The target is the reverse transcriptase zinc-binding domain-containing protein from Sesamum latifolium.

Target sequence: MQSRFGYKCRRRGTGSTSFQSANWKFIWKTNVPPKVRMFAWRACRDSLPTVANLAKRGVNVGGASPRCGIGNEDVLHCLLCCHFARLVWVISDLPWAFISRNHSDPEVWFRGMSSDLDNPVFARALLLCWFLWGSRNLLLFESLALPAPVILEQVQSWEKALVQRLDNSNSLTPSIIDKGGSHSNPTGIG

Starting binder sequence: MSERQRELFRAAAEFDDEAERLFEEFIEQKIRETGDDNFEDYDEFEAMYDRLYRNHRGAPRALVLA

Predicted structure:
């Protein structure tokens, strides 16, 4: 009676129950670009291409985290528990006490943040997660290590651009901004 | 990281690339239907994603490691 039975196994069902539960609207409604929404949803689903998840898919790329070289890399290692990620969160001025709680698995963690943080603060936390993932990919594919303050500058730049788009898009489409990130897995190639 | 490991990461990215392509197509279609990207109903995409994920999760390990 595997723990994932309550989450993943049932959503394959052909409508046997609505226990697949997963009302994902807390992600899909968040005011971030669609690519950030998909990233967060995939993180919650534990389906991002981490070392741990590739092993579950039968792909052994090595056991060590691409960032720290220590332990295995799962979603929460990349986004929260790795020393680099913790540094980024601490200097981000986001409410660390809430961010560091309830991290038994990715879905629990993201739902906890959504519950504990005001909507704009949660959106910023999602952006930060997305740039942490992007920096992991940049390190993996380009051997380029970004300092933690640069991650925060990226978040601030995206937030400024989003505000400008909202101000202008009272009559325009909002899908212009793309600063790179996790949805561009091969972007780590470039 | 070795070049071999990078090649394995790229090869394993086929699911992830396909999922992103499907998402972009879904978003584009919904924008055409509703006129904006402010919609909450992603059930159709989630179902397509789950079918795609299931198929890749079933890939034989020998194909990846050999």
């Amino acid at each position: 009676m595997q723990s994932r039975f309550g989450y993943k196994c049932r959503r394959r069902g052909t409508g046997s129950t609505s226990f697949q539960s997963a009302n994902w609207k807390f992600i899909w409604k968040t005011n971030v670009p669609p690519k950030v929404r998909m990233f967060a949803w995939r993180a919650c689903r534990d389906s991002l291409p981490t070392v741990a998840n590739l092993a579950k898919r039968g792909v052994n790329v090595g056991g060590a985290s691409p960032r720290c070289g220590i332990g295995n890399e799962d979603v929460l290692h990349c986004l929260l528990c790795c020393h680099f990620a913790r540094l980024v969160w601490v200097i981000s001025d986001l409410p660390w006490a809430f961010i560091s709680r309830n991290h038994s698995d990715p879905e629990v963690w993201f739902r906890g943040m959504s519950s504990d943080l005001d909507n704009p603060v949660f959106a910023r936390a999602l952006l930060l997660c997305w740039f942490l993932w992007g920096s992991r990919n940049l390190l993996l594919f380009e051997s380029l290590a970004l300092p933690a303050p640069v991650i925060l500058e990226q978040v601030q730049s995206w937030e400024k651009a989003l505000v400008q788009r909202l101000d202008n898009s009272n009559s325009l489409t909002p899908s212009i901004i793309d600063k790179g990130g996790s949805h561009s897995n091969p972007t780590g190639i470039g | 990281m070795s070049e071999r490991q990078r090649e394995l990461f790229r090869a394993a990215a086929e699911f992830d690339d396909e999922a992103e392509r499907l998402f972009e197509e879904f978003i584009e279609q919904k924008i055409r239907e509703t006129g904006d990207d402010n919609f909450e109903d992603y059930d159709e995409f989630e179902a397509m994603y789950d079918r795609l994920y299931r198929n890749h999760r079933g890939a034989p390990r020998a194909l990846v490691l050999a």

All structures and binding outcomes here are computed predictions, and none has been tested experimentally.

## Mutant 1

D43->G + R57->M alters binder helix 2, where D43 has no stable target contact and the binder's R57 grazes target K56. The predicted verdict is improved binding, and this mutant becomes the parent. M57 rests against target K56 and R57, while G43 brushes target S21. Methionine plausibly suits these basic residues by lying along their hydrocarbon stems without charge repulsion, although G43 may also contribute.

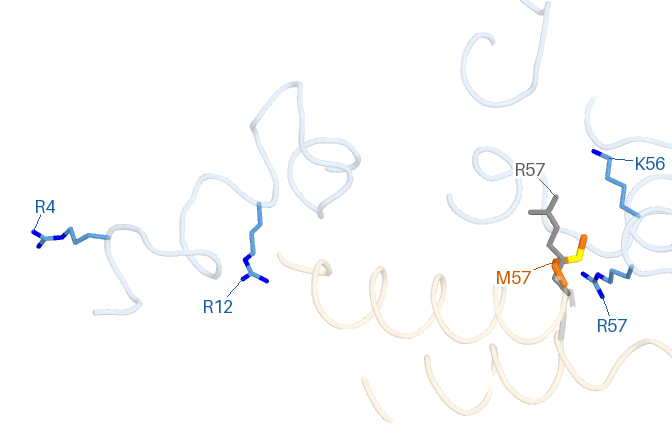
R57->M, with the old side chain in gray, the new one in orange and target residues, including K56 and R57, in blue. The close-ups each come from a single predicted structure, whose polar contacts are dashed; some don't hold up in repeat predictions, and the text doesn't count them.

## Mutant 2

F9->L + D16->L alters helix 1. F9 sits against target L54, V61, L140 and F141, and D16 forms salt bridges with target R42 and R57. Following these replacements, the binder is predicted to bind more weakly, so the parent stays. L9 keeps the hydrophobic partners, but L16 merely touches target R42, and binder Q5 and R6 lose hydrogen bonds as the binder shifts. The missing salt bridges are a likely cause.

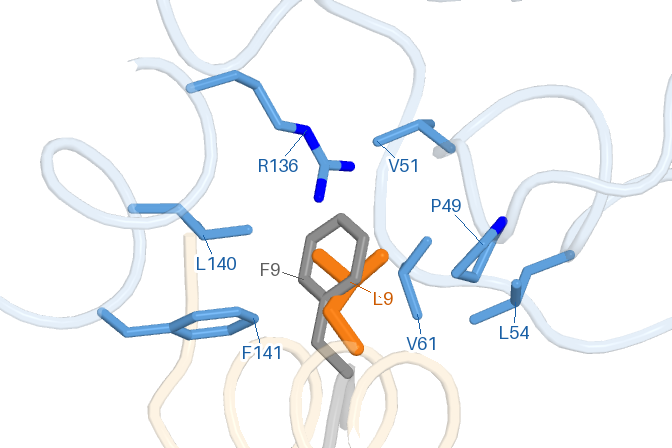
F9->L, shown with target V51, L54, V61, L140 and F141.

## Mutant 3

D50->E + M57->Q changes the helix 2 residues that pair with target R45 and lie against target K56 and R57, respectively. With both applied, predicted binding goes down, and the parent is kept. E50 preserves the salt bridge, whereas Q57 only skims target R57. Loss of the methionine's nonpolar contact is the likelier explanation.

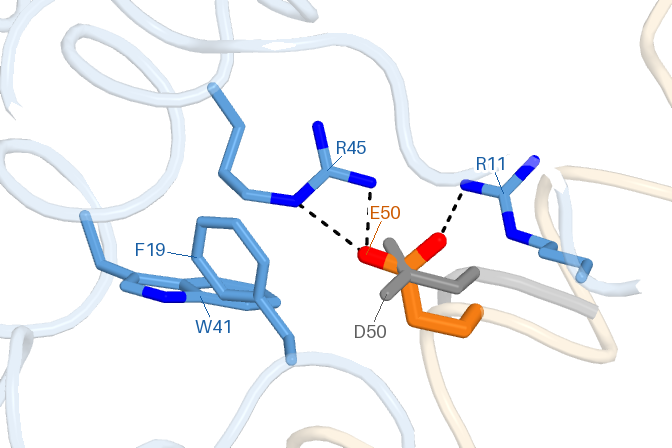
D50->E, shown with target W41 and R45.

## Mutant 4

F9->Y + I27->Y changes two helix 1 residues: F9, in the target's hydrophobic patch around L54 and F141, and I27, against target P34. The takeaway is that modelled binding improves, making this the new parent. Y9 retains target L54, L140 and F141, and Y27 retains P34. In the adjusted pose, binder H56 gains a backbone hydrogen bond to target R57, while binder R6 loses its hydrogen bonds. Aromatic rings often stack well on proline, but neither tyrosine can be credited alone.

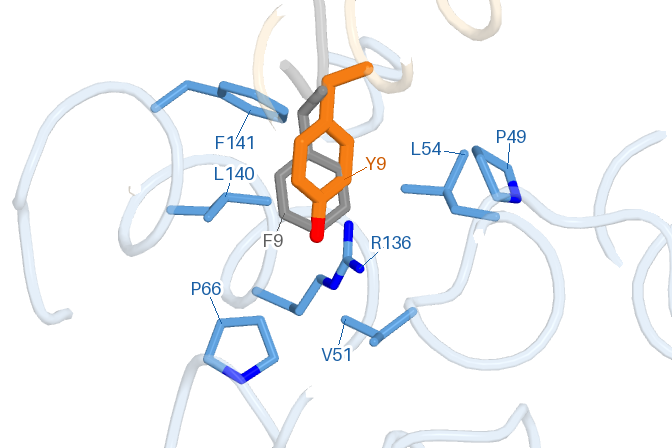
F9->Y, shown with target V51, L54, L140 and F141.

## Mutant 5

In E20->A + D36->E, helix 1 residue E20 grazes target M38, and loop residue D36 has no lasting contact. The predicted outcome for target engagement is essentially no change, and the parent stays. A20 brushes target M38 and I189, and E36 remains free. Neither original side chain appears to carry much of the interface.

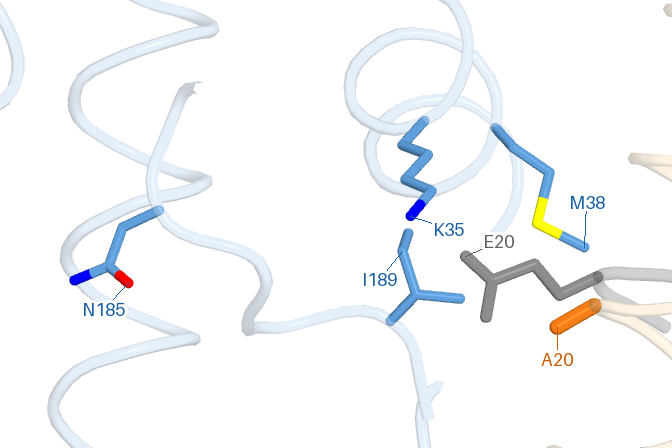
E20->A, shown with target K35, M38 and I189.

## Mutant 6

F39->P + R54->P places prolines in the binder's connecting loop and helix 2, replacing residues with no persistent target contact. The computed verdict is severe impairment, and the mutant is dropped. P39 meets target K25, W28 and K29, P54 touches nothing, and binder Y49 loses its hold on target S47. Proline lacks a backbone amide hydrogen, so P54 may disrupt helix 2.

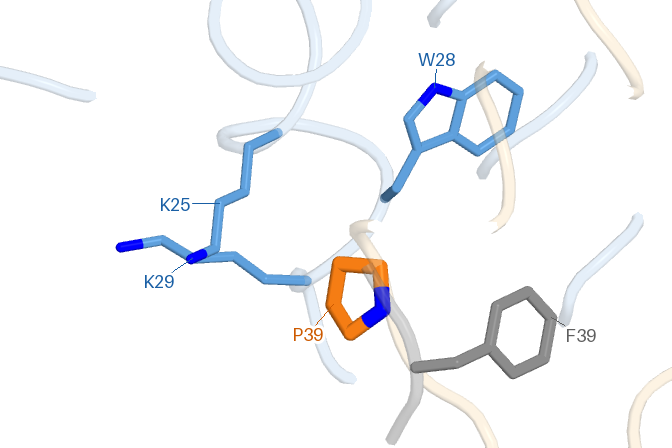
F39->P, with the old binder overlaid on the new pose, shown with target K25, W28 and K29.

## Mutant 7

A12->L + D37->L replaces a helix 1 alanine lying against target P49 and a loop aspartate with no stable contact in this parent. Following the change, the binder is expected to bind much more weakly, so the parent stays. L12 meets target L54 instead, L37 stays free, and the displaced binder loses the H56 hydrogen bond. Leucine may be too bulky for position 12.

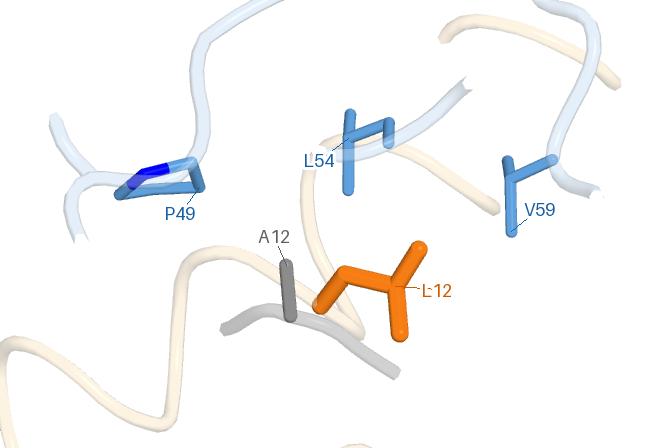
A12->L, shown with target P49, L54 and V59.

## Mutant 8

E24->D + F39->P alters helix 1 and the loop, where neither residue consistently touches the target. With this pair applied, predicted binding stays about flat, and the parent is retained. D24 makes no contact, while the P39 backbone hydrogen-bonds to target K29. Tolerance of P39 here points to R54->P as the main liability in mutant 6.

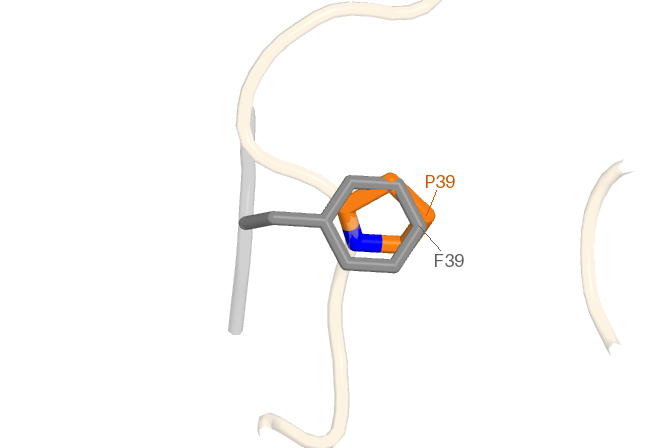
F39->P, with no target residue near enough to be drawn.

## Mutant 9

In L8->R + E46->L, helix 1 residue L8 lightly touches target L54. E46, in helix 2, lies against target W24 and W41 and hydrogen-bonds to W28. The takeaway is that predicted binding deteriorates sharply, and the parent stays. The mutant cannot be placed reliably, so its contacts are unknown. Leucine cannot accept a hydrogen bond from tryptophan, which may matter, as may the added positive charge near a basic surface.

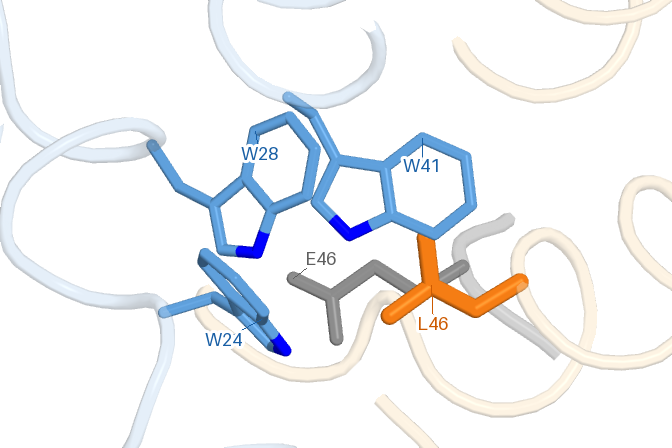
E46->L, shown with target W24, W28 and W41.

## Mutant 10

R4->Q + Y42->Q replaces helix 1 residue R4, which touches target V59, and loop residue Y42, which rests on target W28 and hydrogen-bonds to R37. The modelled outcome is a large loss of engagement, and the mutant is discarded. Q4 loses contact, and Q42 keeps W28 but not the hydrogen bond. Losing the tyrosine's ring and hydroxyl probably contributes.

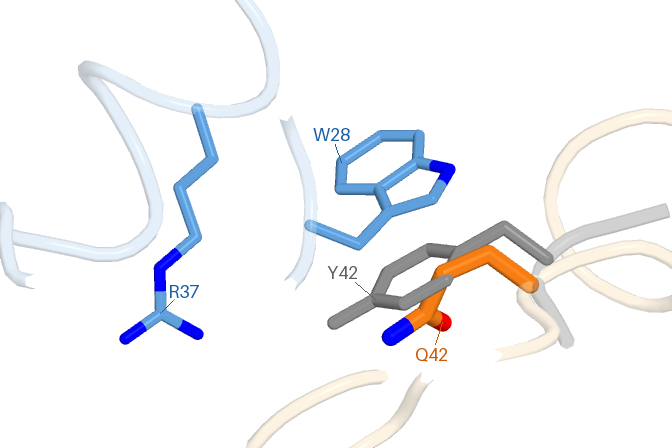
Y42->Q, shown with target W28 and R37.

## Mutant 11

L8->N + A12->I changes helix 1 residues that graze target L54 and touch target P49, respectively. The predicted verdict is strong impairment, so the parent stays. The binder shifts, with N8 against target V59 and I12 against target L54, R57 and V59. As in mutant 7, a larger residue at 12 leaves P49, suggesting that it pushes the helix out of place. Removing L8, as in mutant 9, may also hurt.

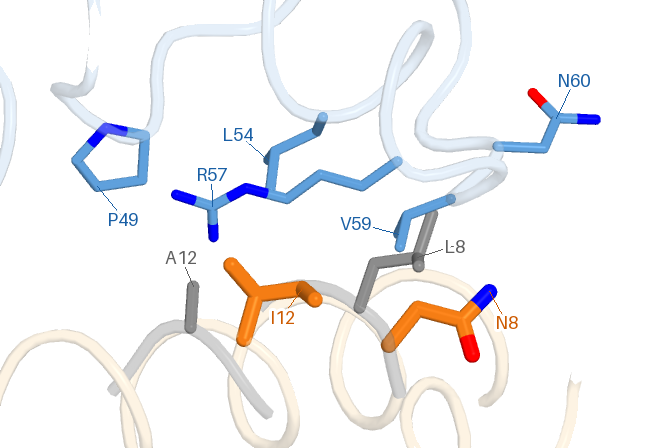
L8->N + A12->I, shown with target P49, L54, R57 and V59.

## Mutant 12

D37->S + Y42->F alters the loop, where D37 is unengaged and Y42 contacts target W28 and R37. Following these replacements, predicted binding is weaker, and the parent is kept. S37 stays free, and F42 keeps W28 but cannot hydrogen-bond to target R37. Together with mutant 10, this suggests that the hydroxyl matters.

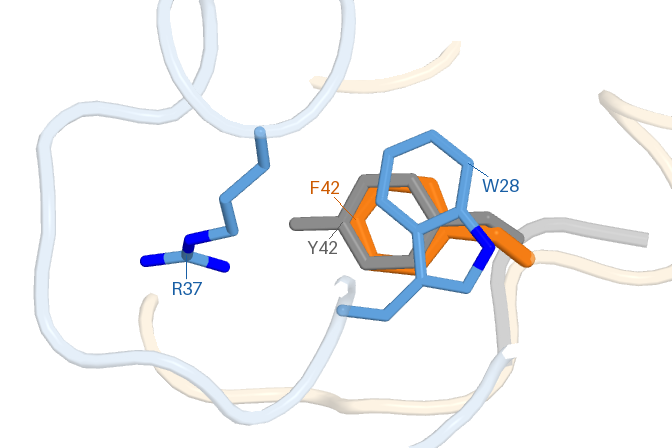
Y42->F, shown with target W28 and R37.

## Mutant 13

E20->W + F23->L replaces helix 1 residues E20, which skims target M38, and F23, which spans target W28, P34 and M38. With both applied, expected binding drops steeply, and the parent stays. W20 reaches target M38, W41 and R42, L23 keeps only M38, and binder Y49 loses target R42. Tryptophan may crowd out Y49, while leucine seems too small to replace the phenyl ring.

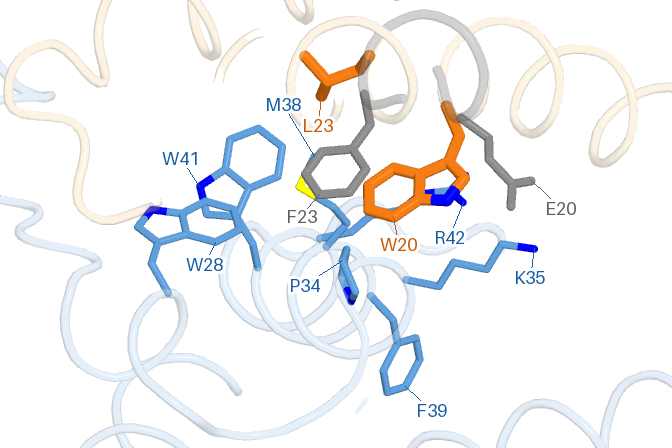
E20->W + F23->L, shown with target W28, P34, M38, W41 and R42.

## Mutant 14

Y27->V + E46->F changes the helix 1 residue against target P34 and the helix 2 residue among target W24, W28 and W41. The takeaway is that computed binding deteriorates greatly, and the mutant is dropped. No trustworthy binding arrangement emerges. The parallel with mutant 9 suggests that position 46 needs a hydrogen-bond acceptor, though shrinking residue 27 may add to the loss.

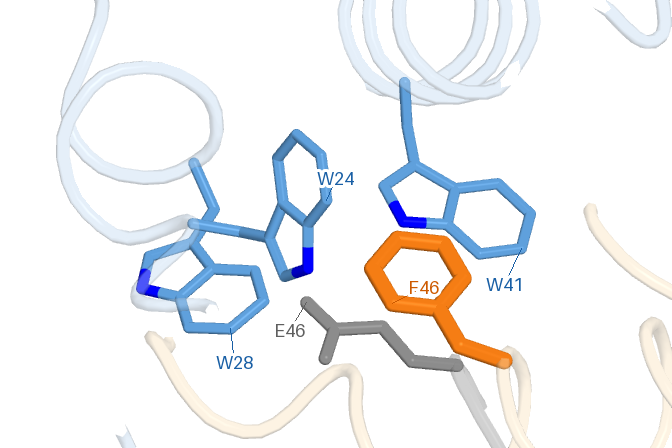
E46->F, shown with target W24, W28 and W41.

## Mutant 15

In I31->M + Y53->N, helix 1 residue I31 has no stable contact, and helix 2 residue Y53 lies against target S47. The predicted outcome is a loss of engagement, so the parent stays. M31 remains free, N53 only grazes S47, and binder H56 and M57 lose contacts with target R57 and K56, respectively. The large ring may help seat this end of helix 2.

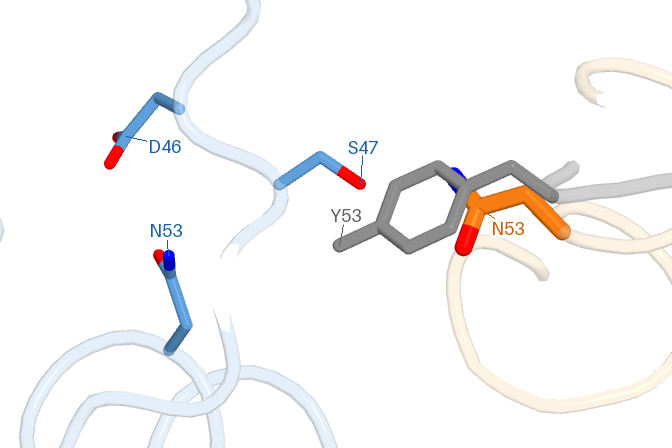
Y53->N, shown with target D46, S47 and N53.

## Mutant 16

S2->N + E40->M changes the unengaged S2 near the binder's N-terminus and loop residue E40, which forms a salt bridge with target K25 and touches K29. The modelled verdict is impairment, and the parent is retained. Neither new residue holds a contact, and binder H56 and M57 again lose contacts. Removing the charge pair is the likely cause.

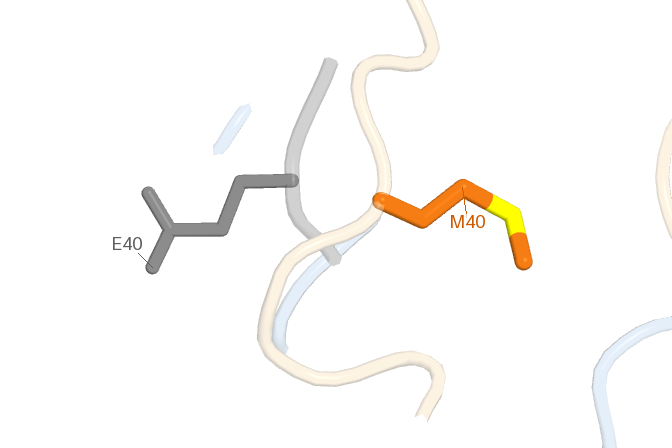
E40->M, with the old binder overlaid on the new pose and no target residue close enough to be drawn.

## Mutant 17

A19->L + D37->V replaces helix 1 residue A19, which brushes target M38, and the unengaged loop residue D37. Following the change, the binder is predicted to bind more strongly, and both replacements are carried forward. L19 lightly touches target M38 and R42, and V37 stays free. In the shifted pose, binder R6 regains hydrogen bonds to target S143 and the L140 backbone and meets F141. The replaced residues' own contacts do not explain the gain.

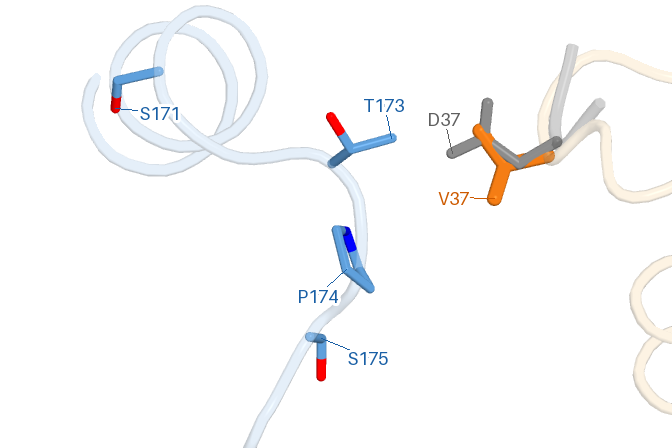
D37->V, shown with target S171, T173, P174 and S175.

## Final design and target preferences

Mutant 17 is the best design overall, carrying F9->Y + A19->L + I27->Y + D37->V + D43->G + R57->M. Its interface is modelled with confidence, and its predicted binding is far better than that of the starting binder.

Final sequence: MSERQRELYRAAAEFDDELERLFEEFYEQKIRETGDVNFEDYGEFEAMYDRLYRNHMGAPRALVLA

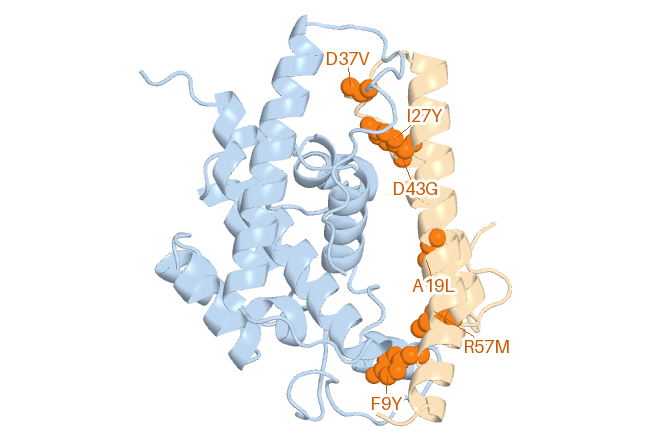
The final complex, with the target in pale blue, the binder in pale orange and side chains that differ from the start as orange spheres.

Because every mutant combines replacements, preferences at single positions are inferences. The predictions favor acidic binder residues facing the target's basic ones: D16 with target R42 and R57, E40 with target K25, and D50 with target R45. They also favor glutamate at 46, where it hydrogen-bonds within the target's tryptophan cluster.

Aromatic residues supply much of the remaining interface. Binder Y9 covers the target patch of L54, V61, L140 and F141, with binder Q5 and R6 hydrogen-bonding nearby. Binder F23 and Y27 meet target P34, F45 and Y49 meet target M38 and W41, and Y53 meets target S47. Position 42 is best served by tyrosine, with its ring on target W28 and its hydroxyl available to target R37. Methionine is favored at 57, beside target K56 and R57.

The predictions argue against enlarging A12, placing tryptophan at 20, introducing proline into helix 2, making L8 polar, shrinking the interface aromatics, and exchanging D16, E40 or E46 for hydrophobic residues.